The target is a DNA-binding transcriptional regulator of the ArsR family, from unclassified Paraburkholderia; the chain shown may be one domain of it.

Target sequence: MQASELTDDQVAEPVEMFRQIGDPTRLKIIAACLRVPMCVSYIAARYGLAQTLVSRHLRLLRAARGLRADRCGKQIFCVATDEHVKRVISDMAEHECEYPPSEFDEPTKEE

Starting binder, a 73-residue minibinder: PNREARFYERQARDLREDQEEEPEEFRRFYRRNLRAAGVEGAEDASAAEIARHFNEMADGYEELAREYRRRNQ

Predicted complex (target, then binder):
């Protein structure tokens, strides 16, 4: 319905966000930050990632407007930018839980 | 020696101390961020539930510090 309202600029921003979350590590990071604020250092620790590497991933996710950094006390926390980003990622995660990739989902050769 | 372990120990300590010093700030921060993310029931989170969330992260830091110290003992 709104295709006539999608300019090149309007398409570019969502494409960039999908490009950035199309990385396994960045997807894990944003998924961890959807419902509750998460410490940057904690995320790095739980995934066995160098702090500098996590910082770079966060910078990319922030530039794509998937996450924002917010400070409380001495800690920097990551949170989803808004409910729209949360909904997109949450729906993908729910799909994965209900319809996980299956090693047995290969096309059957007997057909 | 164990720079990673000391780093995580410091992160845990800072997080616990910050909560003790400014518990209302941490509660407001938690609820504000749940609201921004569209999480239902943001206002229903109890003070204890919120503290548990941040303490679980501090506990995780401590666990990792212990793991690093075991590897390097």
């Amino acid at each position: 319905m709104q295709a006539s309202e999608l300019t090149d600029d309007q398409v570019a921003e969502p494409v960039e966000m999908f490009r950035q979350i199309g990385d396994p590590t960045r997807l894990k990071i944003i998924a961890a930050c959807l419902r509750v604020p998460m410490c940057v250092s904690y995320i790095a620790a739980r995934y066995g990632l160098a702090q500098t590497l996590v910082s770079r991933h966060l910078r990319l996710l922030r530039a794509a407007r998937g996450l924002r950094a917010d400070r409380c006390g001495k800690q920097i926390f990551c949170v989803a930018t808004d409910e729209h980003v949360k909904r997109v990622i949450s729906d993908m995660a729910e799909h994965e839980c209900e319809y996980p990739p299956s090693e047995f989902d290969e096309p059957t050769k007997e057909e | 020696p164990n720079r990673e372990a000391r780093f995580y120990e410091r992160q845990a300590r800072d997080l616990r101390e910050d909560q003790e010093e400014e518990p209302e700030e941490f509660r407001r921060f938690y609820r504000r961020n749940l609201r921004a993310a569209g999480v239902e029931g943001a206002e229903d989170a109890s003070a204890a539930e919120i503290a548990r969330h941040f303490n679980e992260m501090a506990d995780g830091y401590e666990e990792l510090a212990r793991e690093y110290r075991r590897r390097n003992q």

ArsR-family proteins are typically repressors that release DNA when they sense a signal such as a metal ion. The site lay on one face of the target, where the loop L34 to C39 met the helix carrying S41, Y42, A45 and R46 and the strands carrying R68, D70 to C72, Q75, F77 and V79, with K74 at the turn between strands. It was therefore a mixed surface: a nonpolar middle (V36, P37, M38, F77) edged by charged groups. The binder met it with three helices. In the starting design, helix 1 placed F7 and Y8 near S41 and A45, and D14 and D18 near K74. Helix 2 laid F26, F29, Y30 and L34 along C72, F77, P37 and V36. Helix 3 contributed H53, F54, M57, Y61 and L64. All structures were modelled, and every change in binding reported here is a computed prediction, not a laboratory measurement. Each trial was compared with the working design, the best binder up to that point.

Trial 1 tested D18Y. Applied to this binder, the mutation was predicted to be detrimental to binding the target, and the starting design was kept. D18, on helix 1, had formed a salt bridge with target K74, hydrogen-bonded to its backbone and touched G73. Y18 rested on C72 and G73 instead, and neighboring D14 also lost K74. The likely reason is charge: tyrosine cannot replace an acid beside a lysine.

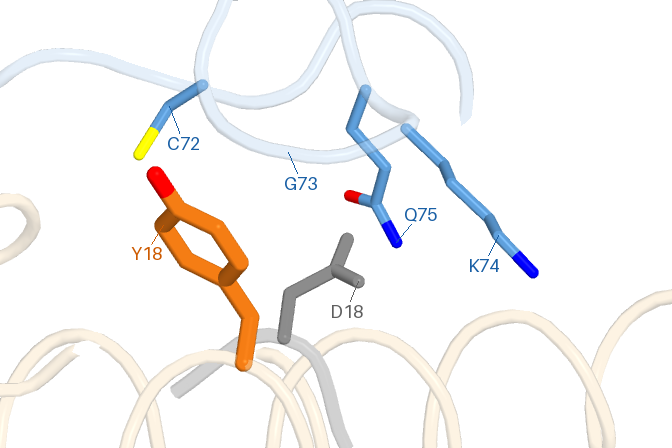
D18Y in close-up, with the old side chain in gray, the new one in orange and target residues C72, G73, K74 and Q75 in blue. These views use one predicted model apiece and draw its polar contacts as dashes; the text counts only contacts that most of the models share.

Trial 2 combined Y8M/Q11I. It was this double variant whose binding was assessed, and that binding was predicted to be far weaker than that of the working design, which stayed unchanged. Both positions are on helix 1. Y8 had covered target A45, whereas M8 held no lasting contact. Q11 had hydrogen-bonded to Q75; I11 still touched Q75 but, being nonpolar, could not keep that bond. Both losses may have mattered, and the trial does not separate them.

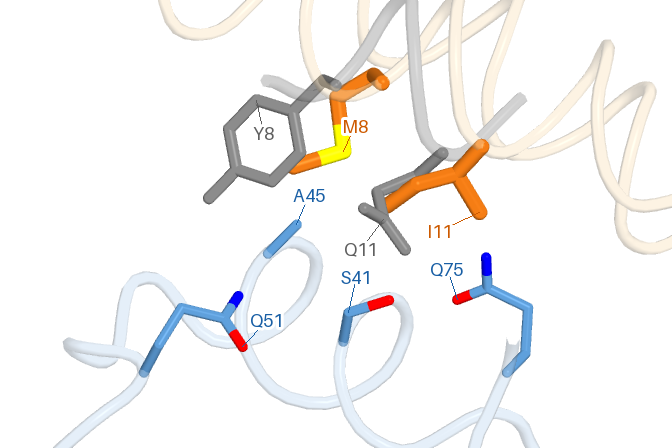
Y8M and Q11I in close-up, with target residues S41, A45, Q51 and Q75.

Trial 3 combined D14E/Y30K. In this variant, the binder's hold on the target was predicted to be much weaker, and neither mutation was carried forward. D14, on helix 1, had sat against target K74, and Y30, on helix 2, against V36 and P37. The variant's placement on the target was not modelled reliably, so its new contacts cannot be read. D14E preserved the negative charge, while Y30K put a positive charge where an aromatic ring had met nonpolar residues, which is the more obvious mismatch.

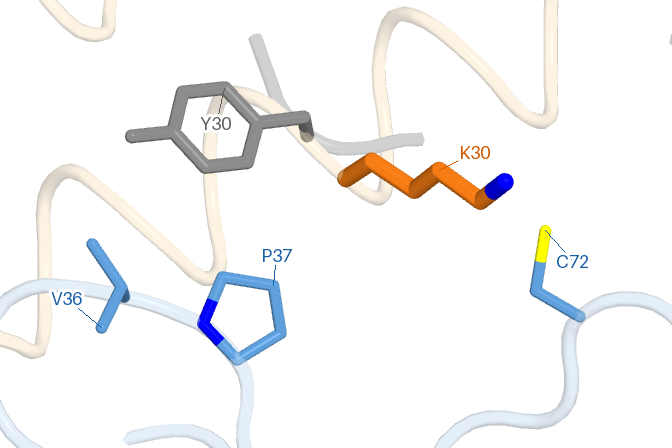
Y30K in close-up, the variant laid onto the earlier design's pose, with target residues V36, P37 and C72.

Trial 4 combined V39D/G60R. Applied to this binder, the pair was predicted to be detrimental to binding the target, and the working design stood. V39, in the loop after helix 2, had touched target R35 and K86; D39 formed salt bridges with both. On helix 3, G60 had only grazed Y42, while R60 lay against Y42 and A45 and hydrogen-bonded to the backbone of A45. Y8 lost its contact with A45. That single loss hardly accounts for the result, given the contacts gained, so the cause remains open.

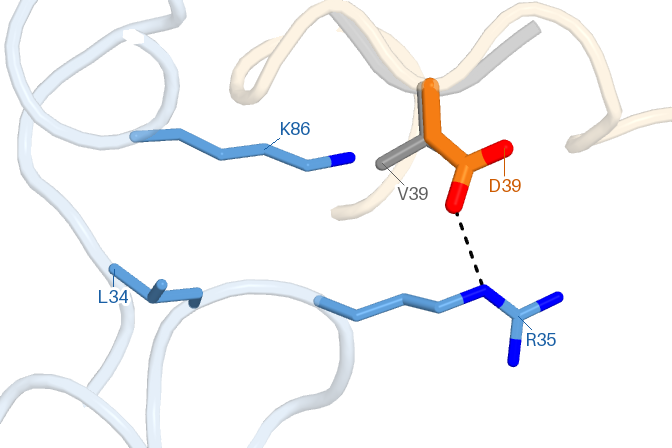
V39D in close-up, with target residues L34, R35 and K86.

Trial 5 combined Y8E/F26R. It was this variant whose binding was assessed, and that binding was predicted to be far weaker than that of the working design, which was retained. On helix 1, Y8 had covered target A45, but E8 made only slight contact with Q51. On helix 2, F26 had rested on C72, and R26 kept just a trace of that contact. Replacing two aromatic side chains with charged ones probably cost nonpolar contact, though the share owed to each is unknown.

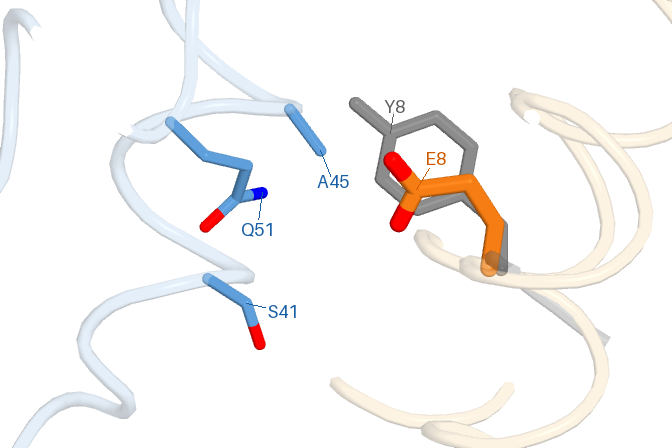
Y8E in close-up, with target residues S41, A45 and Q51.

Trial 6 combined F26M/M57I. In this variant, the binder's hold on the target was predicted to be weaker, and the working design did not change. M26, on helix 2, still lay against target C72, as F26 had. On helix 3, M57 had reached M38, C39, Y42 and F77, while I57 kept only C39 and Y42. E25 also lost its contact with C72. The shorter isoleucine's smaller reach may have contributed, but the two mutations were not tested apart.

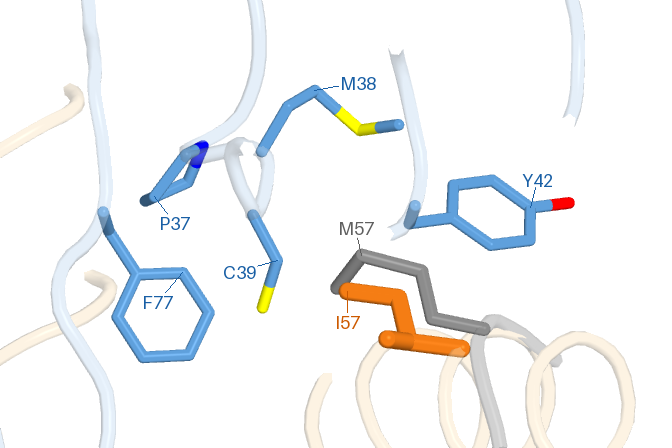
M57I in close-up, with target residues P37, M38, C39, Y42 and F77.

Trial 7 tested E25K. Applied to this binder, the mutation was predicted to be beneficial for binding the target, and it was carried forward. Position 25 is near the start of helix 2, beside target C72. Both the original glutamate and the new lysine touched that cysteine, and no other contact changed. The side chain's charge was reversed, but the listed contacts do not show why that helped.

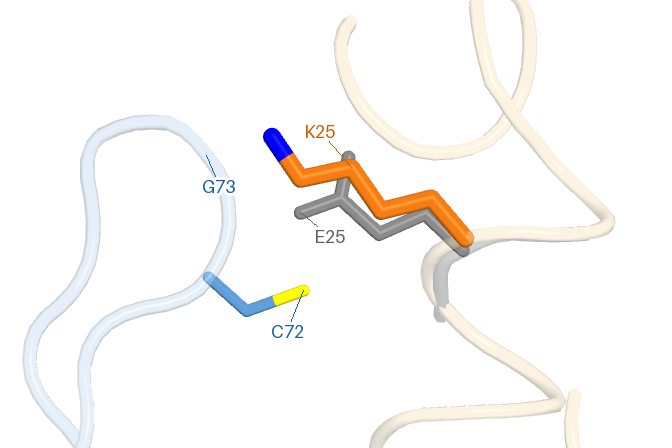
E25K in close-up, with target residues C72 and G73.

Trial 8 combined Y8L/N33S, added to E25K. It was this variant whose binding was assessed, and that binding was predicted to be stronger than that of the working design, so both mutations were carried forward. L8, on helix 1, kept the contact with target A45, and L64 gained one with R46. On helix 2, N33 had touched P37 and V79 and hydrogen-bonded to R68 and D70; S33 kept only P37, and R32 lost its salt bridge with D70. Leucine is a natural nonpolar partner for alanine, but the improvement despite lost polar contacts is not explained, and it belongs to the pair.

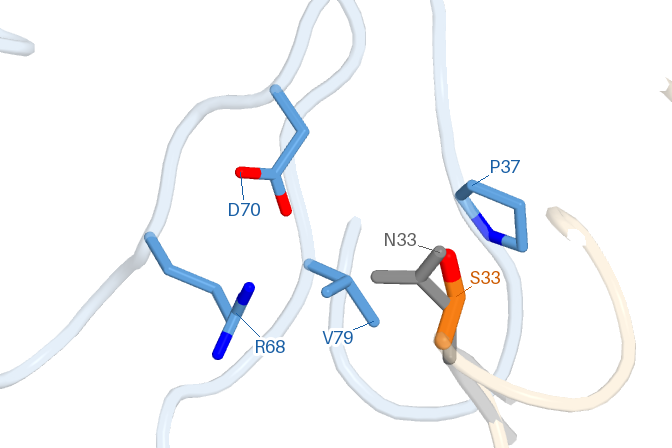
N33S in close-up, with target residues P37, R68, D70 and V79.

Trial 9 combined L34E/A37M. In this variant, the binder's hold on the target was predicted to be much weaker, and both mutations were dropped. Both positions are on helix 2. L34 had rested on target V36, a contact E34 did not maintain. A37 had made only light contacts, whereas M37 lay against L34, R35, V36, V79 and A80. The added contact did not compensate; a charged glutamate facing a valine is a plausible part of the cost.

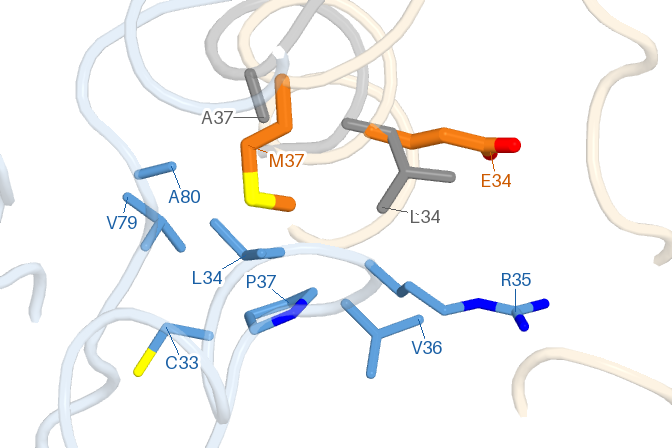
L34E and A37M in close-up, with target residues C33, L34, R35, V36, P37, V79 and A80.

Trial 10 combined A37D/M57L. Applied to this binder, the pair was predicted to be detrimental to binding the target, and the working design was kept. D37, on helix 2, was left lightly touching target D82 and E83, where its negative charge was probably unwelcome. On helix 3, L57 kept M38 and C39 but lost the contacts M57 had made with Y42 and F77. Q11 also lost its hydrogen bond to Q75. The two mutations cannot be judged separately.

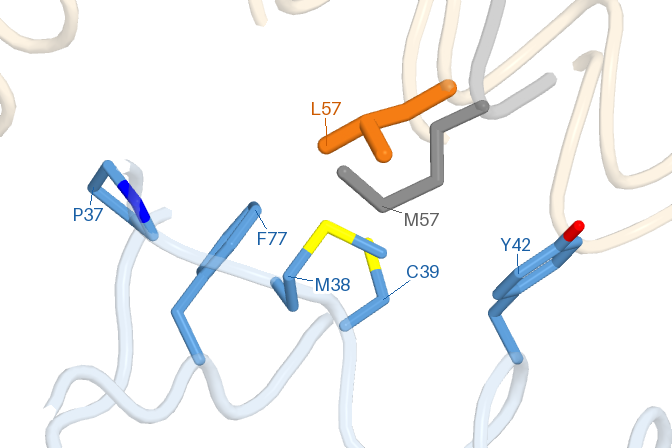
M57L in close-up, with target residues P37, M38, C39, Y42 and F77.

Trial 11 combined F7L/F26M. It was this variant whose binding was assessed, and that binding was predicted to be far weaker than that of the working design, which stood. F7, on helix 1, had touched target S41 and Q51, while the smaller L7 held neither. M26, on helix 2, stayed on C72 as F26 had. E17 gained a salt bridge with K74, and Y61 a hydrogen bond to S41. The lost aromatic contact at position 7 may have contributed, but seems small for so large a predicted drop.

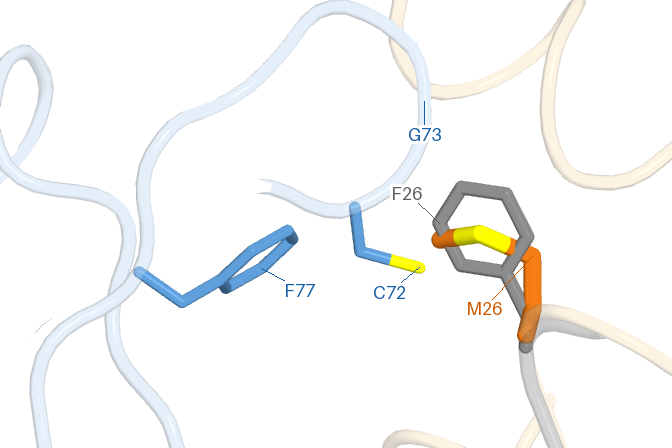
F26M in close-up, with target residues C72, G73 and F77.

Trial 12 combined E56R/M57I. In this variant, the binder's hold on the target was predicted to be stronger, and both mutations were carried forward. They are neighbors on helix 3. Position 56 had no lasting target contact before or after the change. I57 kept target M38 and C39 but gave up Y42 and F77. M57I had also been part of the weaker pair in trial 6, so its effect may depend on its partner or on the rest of the binder. The contacts do not explain the gain.

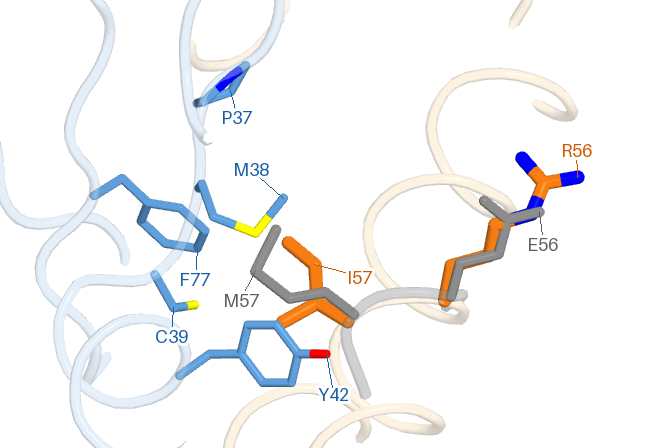
E56R and M57I in close-up, with target residues P37, M38, C39, Y42 and F77.

Trial 13 combined F54L/L64V. Applied to this binder, the pair was predicted to be roughly neutral for binding the target, and it was not carried forward. Both positions are on helix 3. L54 kept the contact with target F77. V64, being shorter, kept A45 but lost Y42 and R46. Since all the replacements were nonpolar, the character of the surface was preserved, which may be why little changed.

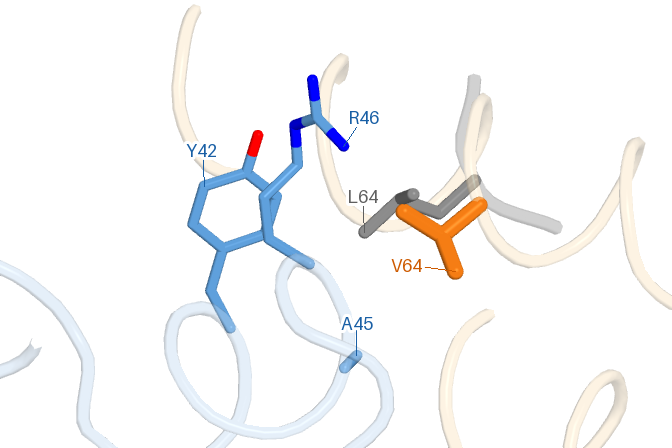
L64V in close-up, with target residues Y42, A45 and R46.

Trial 14 tested D14E. It was this variant whose binding was assessed, and that binding was predicted to be about on par with that of the working design, which kept D14. On helix 1, both the aspartate and the longer glutamate lay against target K74, and either supplies a negative charge near the lysine. This suggests that Y30K was the costlier half of trial 3, although the rest of the binder had changed since then.

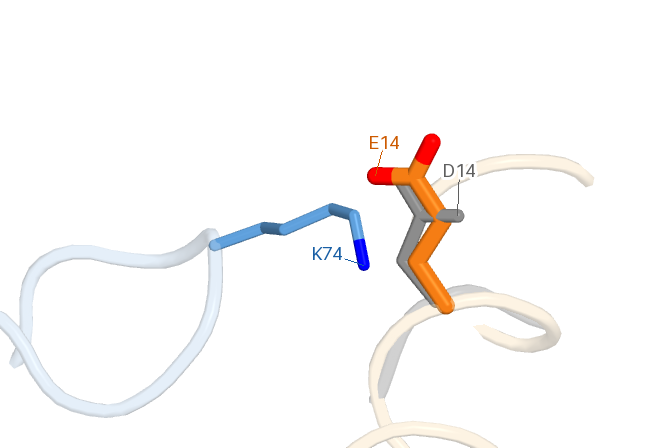
D14E in close-up, the old binder laid onto the new pose, with target residue K74.

Trial 15 combined L8S/Y61H. In this variant, the binder's hold on the target was predicted to be weaker, and both mutations were dropped. On helix 1, L8 had covered target A45, a contact the small, polar S8 did not keep. On helix 3, Y61 had touched C39, S41, Y42 and Q75, with hydrogen bonds to Q75 and to the backbone of Y42. H61 kept only contacts with S41 and Y42. Both changes removed contact, so either or both may have been responsible.

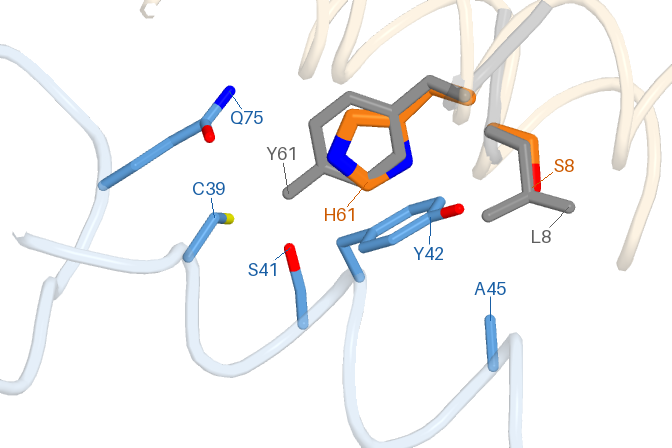
L8S and Y61H in close-up, with target residues C39, S41, Y42, A45 and Q75.

Trial 16 tested F26I. Applied to this binder, the mutation was predicted to be close to neutral for binding the target, and F26 was kept. F26, on helix 2, had rested on target C72 and F77. I26 made only slight contact with C72, and K25 lost its own contact there. Isoleucine is still nonpolar, which may have limited the cost of the smaller surface.

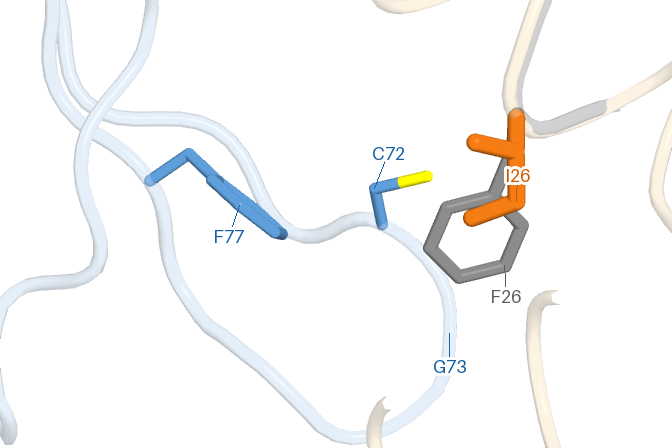
F26I in close-up, with target residues C72, G73 and F77.

Trial 17 combined S33D/H53R. It was this variant whose binding was assessed, and that binding was predicted to be far weaker than that of the working design, which did not change. S33, on helix 2, had touched target P37. H53, on helix 3, had lain against V36 and hydrogen-bonded to the backbone of P37. No reliable placement was modelled for the variant, so its contacts cannot be compared. Two charged side chains beside a valine and a proline are a plausible cause.

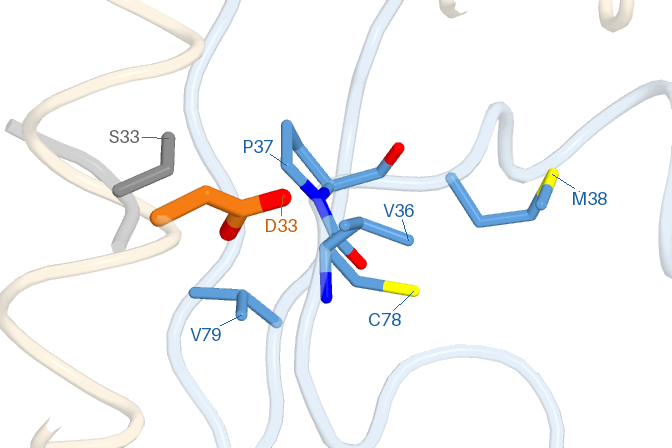
S33D in close-up, the variant laid onto the earlier design's pose, with target residues V36, P37, M38, C78 and V79.

Trial 18 tested F7L. In this variant, the binder's hold on the target was predicted to be essentially unchanged, and F7 was kept. On helix 1, L7 lost the contact F7 had made with target S41, and L8 lost A45, while Q11 gained a hydrogen bond to S41. That new bond may have offset the losses. The result also suggests that F7L alone did not cause the large drop in trial 11, although the working design had changed in between.

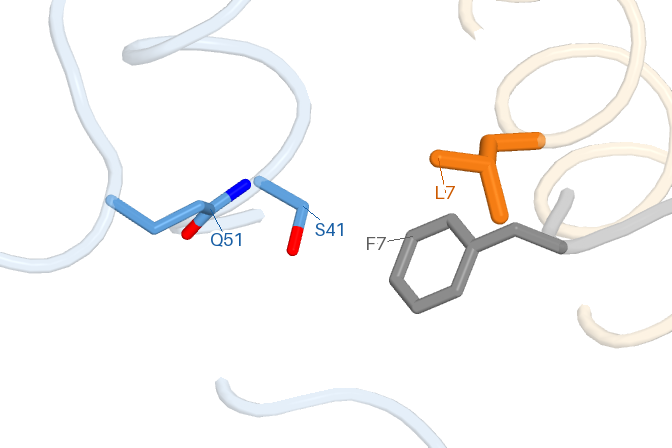
F7L in close-up, with target residues S41 and Q51.

Trial 19 tested L8R. Applied to this binder, the mutation was predicted to be strongly detrimental to binding the target, and L8 was kept. L8, on helix 1, had covered target A45. R8 hydrogen-bonded to Q51 instead, while F7 lost S41, Q11 lost its hydrogen bond to Q75 and L64 lost A45. A long, charged side chain probably suits the small, nonpolar A45 poorly.

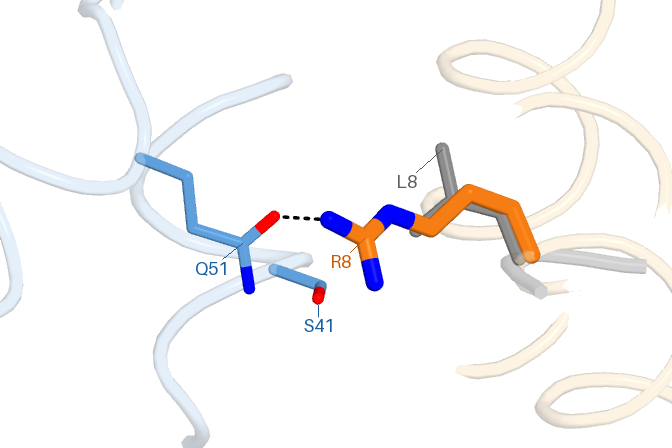
L8R in close-up, the old binder laid onto the new pose, with target residues S41 and Q51.

The best design overall was the one reached in trial 12, carrying Y8L/E25K/N33S/E56R/M57I, and its binding was predicted to be far stronger than that of the starting design.

Final binder sequence: PNREARFLERQARDLREDQEEEPEKFRRFYRRSLRAAGVEGAEDASAAEIARHFNRIADGYEELAREYRRRNQ

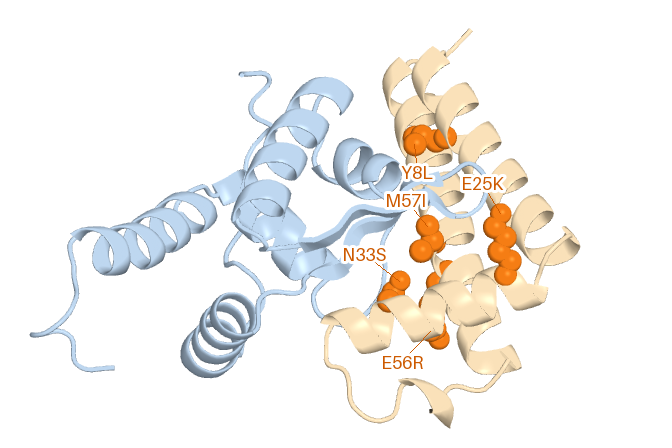
The whole final complex, with the target in pale blue, the binder in pale orange and the side chains that differ from the start as orange spheres.

Taken together, the predictions favor a binder that keeps a nonpolar core and places charge only at its edge. On helix 1, position 8 wants a nonpolar side chain that covers A45. Leucine served best; arginine alone was strongly unfavorable, and methionine, glutamate and serine all appeared in weaker pairs. Position 18 wants an acid for K74, and position 14 accepts either acid. Position 7 tolerates phenylalanine or leucine.

On helix 2, lysine is favored over glutamate at position 25. Position 26 accepts phenylalanine or isoleucine, while methionine and arginine there occurred only in weaker pairs. Y30 and L34 should probably stay aromatic and nonpolar against V36 and P37, and position 37 small and uncharged, though these inferences rest on paired mutations. Serine at position 33 belonged to a favorable pair, aspartate to a very unfavorable one.

On helix 3, H53 and Y61 seem worth keeping for their hydrogen bonds around P37, Y42 and Q75. Positions 54 and 64 appear to tolerate a change between nonpolar side chains, and isoleucine at 57 was favorable alongside E56R but not alongside F26M. Above all, the predictions advise against charged side chains facing V36, P37 or A45, and against judging a mutation by its number of contacts alone.